Antibody variants against holo-[acyl-carrier-protein] synthase

The target is holo-[acyl-carrier-protein] synthase from Actinomycetes: MPPTAPGPELLVRPGVDVLCLGELDRLTTRPWFLRYAYSDRELGLAGALGPARRREFLAARFAAKEAVAKALGRGFGRGLAPRHIEIDRRDDGRPEVRLIGPATAHAARVGAITVSISHKNGVAVAVALAHLRPE

The starting antibody Fv, with heavy chain (HC) and light chain (LC) each numbered sequentially: VH: EVTLKESGPALVKPTQTLTLTCTFSGFSLNASRYTVGWIRQPPGKALEWLANIEYSDEKSYNPSLKNRLTISKDTSKNQVVLTMTNMDPVDTATYYCARLWMFIEFVWGQGTMVTVSS VL: DIQMTQSPSSLSASVGDRVTITCLASEDVANLLAWYQQKPGKAPKLLIYAADELESGVPSRFSGSGSGTDYTLTISSLQPEDFATYYCQQYDDRRWTFGGGTKVEIK

Nothing here is measured in a lab: every structure and every effect comes from computational prediction.

Q: HC S56, in CDR-H2, has no lasting contact with the target. What does S56E do?

A: It is expected to enhance affinity, and this mutant becomes the working design. The glutamate forms a salt bridge with target K70, a helix residue, which probably explains the gain. Elsewhere, target R78 picks up a contact with LC I2 but loses its salt bridge to LC D93 and a backbone-to-backbone hydrogen bond with LC D92.

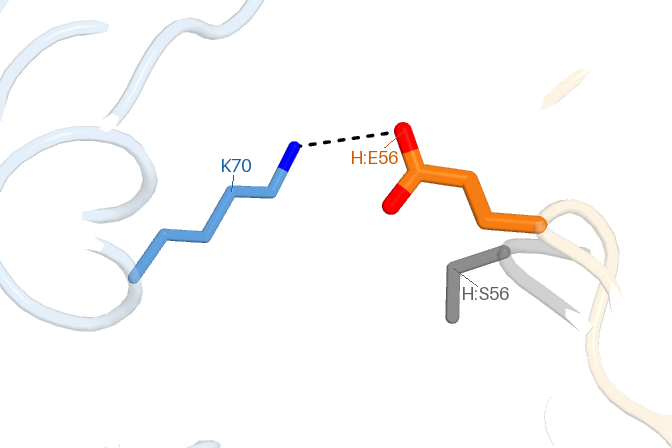
HC S56E beside target K70, with the old side chain gray, the new one orange and target residues blue. These views use one predicted model apiece and draw its polar contacts as dashes; the text follows the consensus of the predictions, so the two can differ.

Q: LC D92, in CDR-L3, rests against target G77 and hydrogen-bonds to the backbone of target R78. How does D92W fare?

A: It comes out behind in the prediction. The tryptophan spreads over target Y36 and the loop from G77 to A81, but target R78 loses both LC I2 and its salt bridge with LC E27. The large ring may disturb that loop.

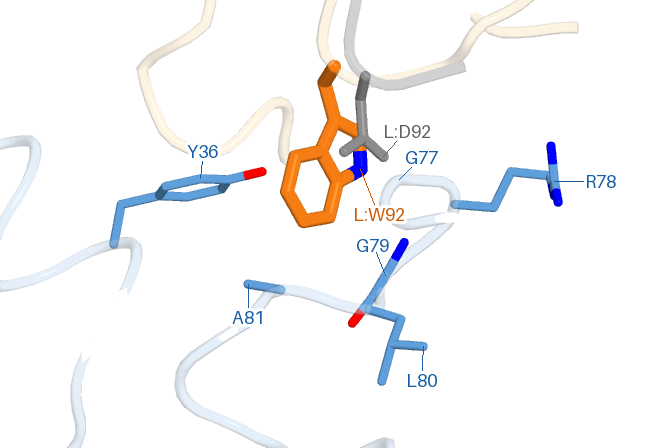
LC D92W with target Y36 and residues G77 to A81.

Q: Next door, LC D93 lies against target R78. What about D93S?

A: The predicted effect is negative. Serine still touches R78, and the only differences elsewhere are gains, so the contacts do not explain the result. Losing a negative charge near the arginine is one possibility.

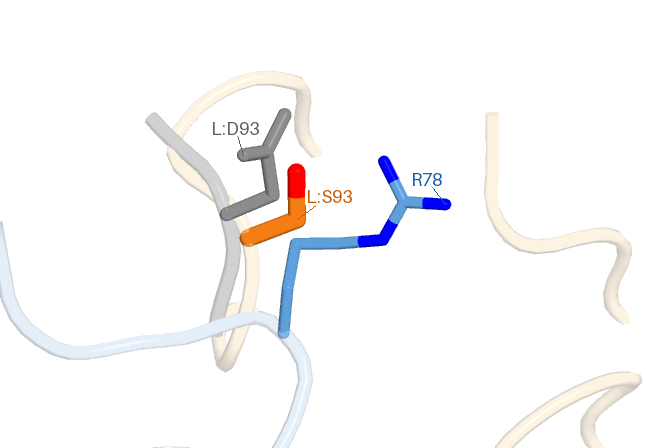
LC D93S with target R78.

Q: HC F103, in CDR-H3, sits against target F62. What follows from F103T?

A: The modelled interaction gets weaker. Threonine loses F62 and only grazes target Y36, although HC M102 now reaches target L24. This aromatic patch on the target's helices seems to need a larger hydrophobic partner.

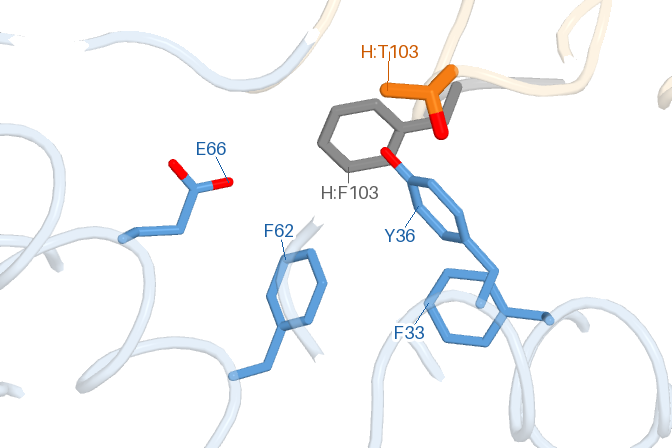
HC F103T with target F33, Y36, F62 and E66.

Q: LC D28, in CDR-L1, makes no consistent contact with the target. Does D28G matter?

A: The prediction is about level, and the working design keeps its aspartate. HC F103 gains a contact with target Y36, but the glycine has no steady partner either, which suggests a position outside the interface.

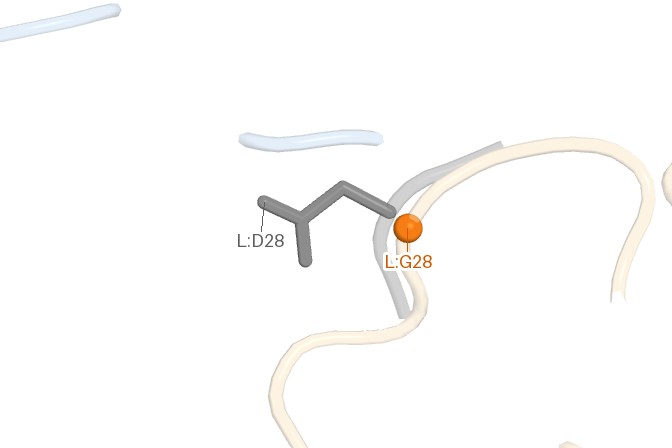
LC D28G, with no target residue near enough to draw.

Q: LC A50, in CDR-L2, touches target W32. What happens with A50W?

A: This change is expected to reduce affinity. The tryptophan reaches both W32 and Y36 on the target, and further contacts appear elsewhere, so the contacts offer no clear cause. Perhaps the ring is too bulky to sit comfortably here.

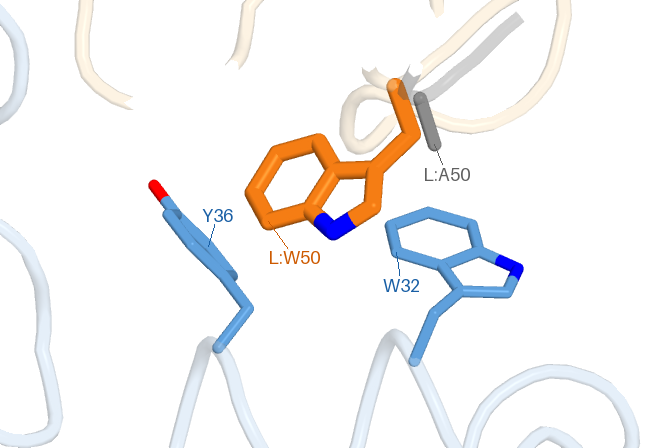
LC A50W with target W32 and Y36.

Q: HC M102, in CDR-H3, lies along target E23. How does M102V compare?

A: The mutant falls behind in the prediction. Valine touches target L27 and F33 instead of E23. HC F103 trades target F62 for Y36, and LC E53 loses its salt bridge with target R30. A short, branched side chain may shift how the loop sits.

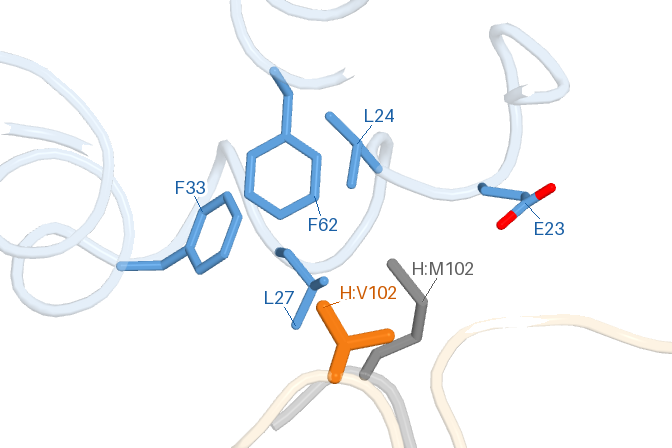
HC M102V with target E23, L24, L27, F33 and F62.

Q: LC E53, in CDR-L2, pairs with target R30 and leans on target W32. What is the effect of E53I?

A: The modelled interaction weakens. Isoleucine keeps the contact with W32 but cannot form the salt bridge. That loss probably outweighs the bonds that LC D92 and D93 regain with target R78.

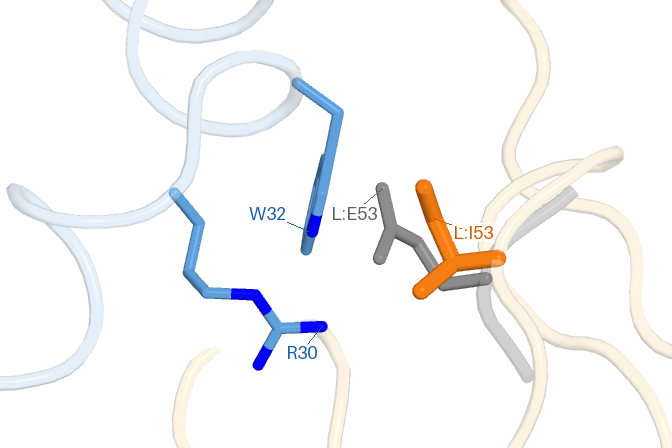
LC E53I with target R30 and W32.

Q: Back at LC D92, which meets target G77 and the R78 backbone, what does D92Q bring?

A: Its predicted effect is negative. Glutamine lies against G77 and R78 without the hydrogen bond, and LC I2 and E27 again lose hold of R78. Since tryptophan does the same, a longer side chain may unsettle this corner.

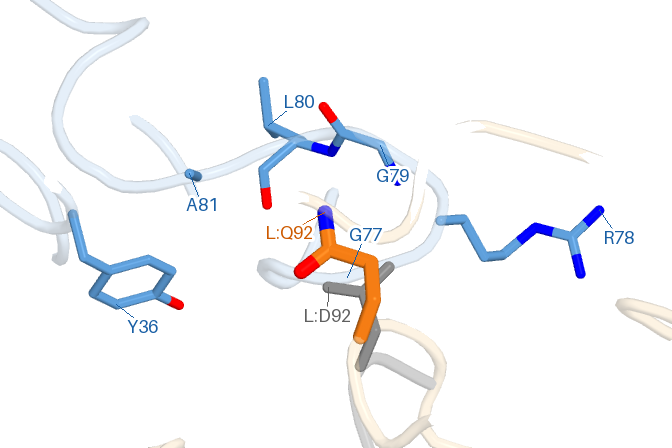
LC D92Q with target Y36 and residues G77 to A81.

Q: HC M102 has target E23 as its partner. What if the change is M102R?

A: Predicted affinity stays about the same, so methionine remains. Arginine keeps the contact with E23 and adds a salt bridge to it, perhaps offset by the cost of taking a charge out of water. Set beside valine, this suggests that reach matters more than charge.

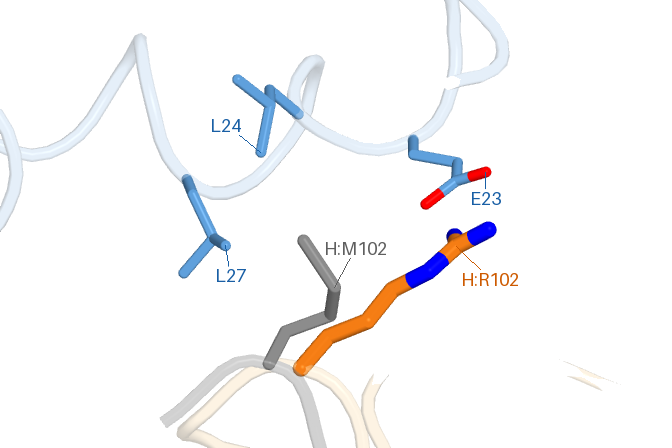
HC M102R with target E23, L24 and L27.

Q: LC L32, in CDR-L1, touches both W32 and Y36 of the target. Where does L32V land?

A: It comes out behind in the prediction. Valine holds on to Y36 alone, and the salt bridge between LC E53 and target R30 disappears too. Leucine's extra length is likely what lets it span both rings.

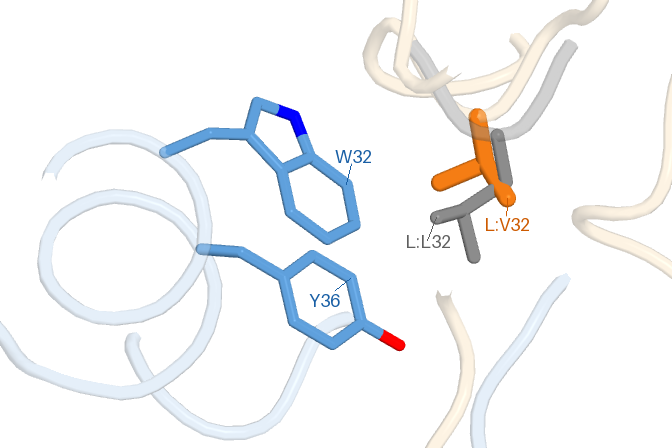
LC L32V with target W32 and Y36.

Q: LC D92 still contacts target G77 and the backbone of R78. How about D92S?

A: The modelled interaction is essentially unchanged, and aspartate stays. Serine only brushes target F76, G77 and R78, but LC I2 and E27 keep their hold on R78, with E27 now lying against it too. HC F103 also gains target Y36. All three replacements give up the hydrogen bond, so small size seems the more important feature.

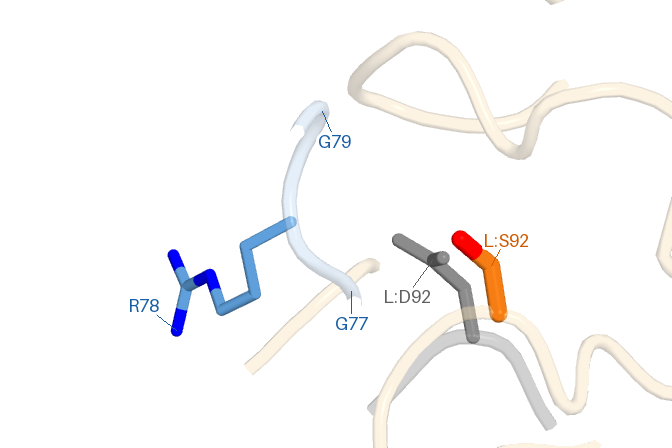
LC D92S with target G77, R78 and G79.

Q: HC I104, in CDR-H3, makes hydrophobic contacts with target L27 and W32. What does I104S do?

A: The predicted effect is positive, and the change joins HC S56E in the working design. Serine hydrogen-bonds to target R26, and LC D93 recovers its salt bridge with target R78. A small polar group may suit the surroundings of R26 better than isoleucine does.

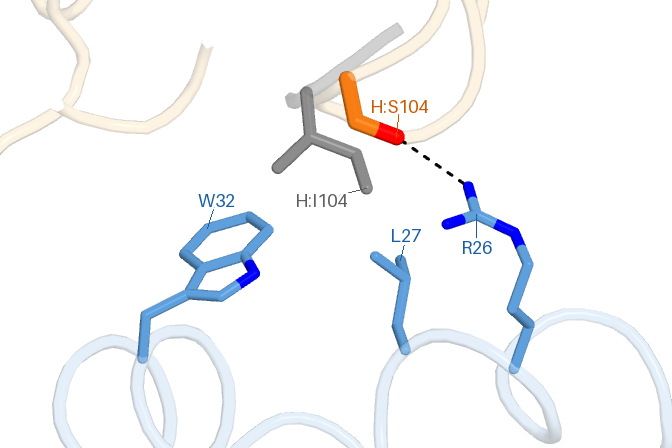
HC I104S with target R26, L27 and W32.

Q: LC A30, in CDR-L1, rests on target Y36. What comes of A30D?

A: The modelled interaction gets stronger, and the change is kept. Aspartate still touches Y36 and adds a salt bridge with target R83, a helix residue. The likely benefit is a new charge pair that costs no existing contact.

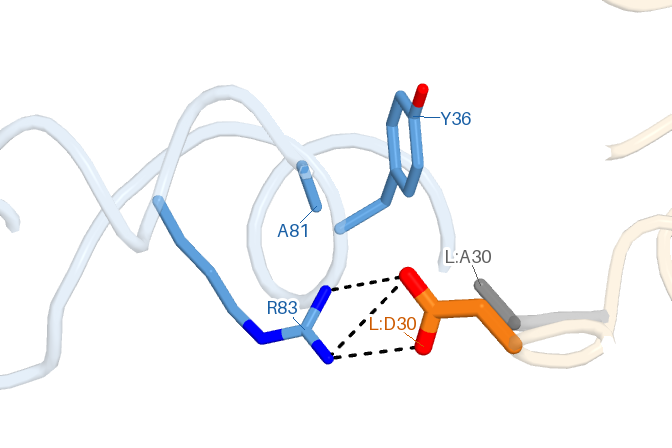
LC A30D with target Y36, A81 and R83.

The best design of the series carries HC S56E/I104S and LC A30D, and comes out far ahead of the start in the prediction, with a confidently modelled interface: VH: EVTLKESGPALVKPTQTLTLTCTFSGFSLNASRYTVGWIRQPPGKALEWLANIEYEDEKSYNPSLKNRLTISKDTSKNQVVLTMTNMDPVDTATYYCARLWMFSEFVWGQGTMVTVSS VL: DIQMTQSPSSLSASVGDRVTITCLASEDVDNLLAWYQQKPGKAPKLLIYAADELESGVPSRFSGSGSGTDYTLTISSLQPEDFATYYCQQYDDRRWTFGGGTKVEIK

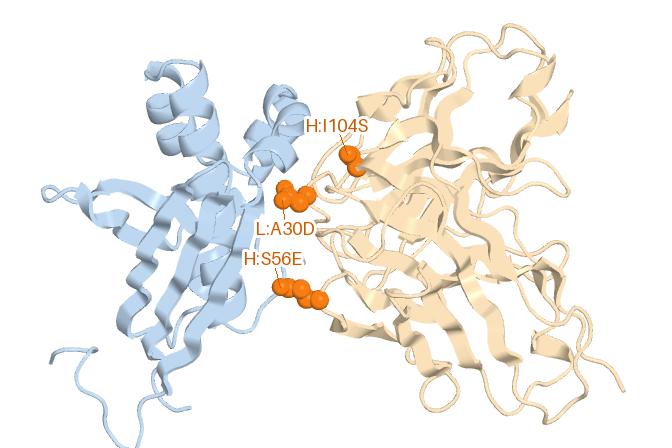
The whole final complex, with the target pale blue, the binder pale orange and side chains that differ from the start as orange spheres.

Against this target, the predictions favor a hydrophobic center ringed by complementary charges. In the center, aromatic HC F103 meets target F33, Y36 and F62. A long side chain at HC 102 reaches target E23, leucine at LC 32 covers target Y36, and a small alanine at LC 50 sits against target W32. Serine is preferred to isoleucine at HC 104, although in the final model it touches target W32 and lacks the bond to R26, so the reason remains uncertain.

Around the center, the favored partners are mostly acidic: HC E56 for target K70, LC D30 for target R83, LC E53 for target R30, and LC E27 and D93 for target R78. HC R33, never varied here, answers the target's acidic D17, E23 and E66. The predictions argue against removing the charge at LC 53 or 93, putting short branched residues at HC 102, HC 103 or LC 32, and adding bulk at LC 50 or 92, even where the larger residue touches more of the target.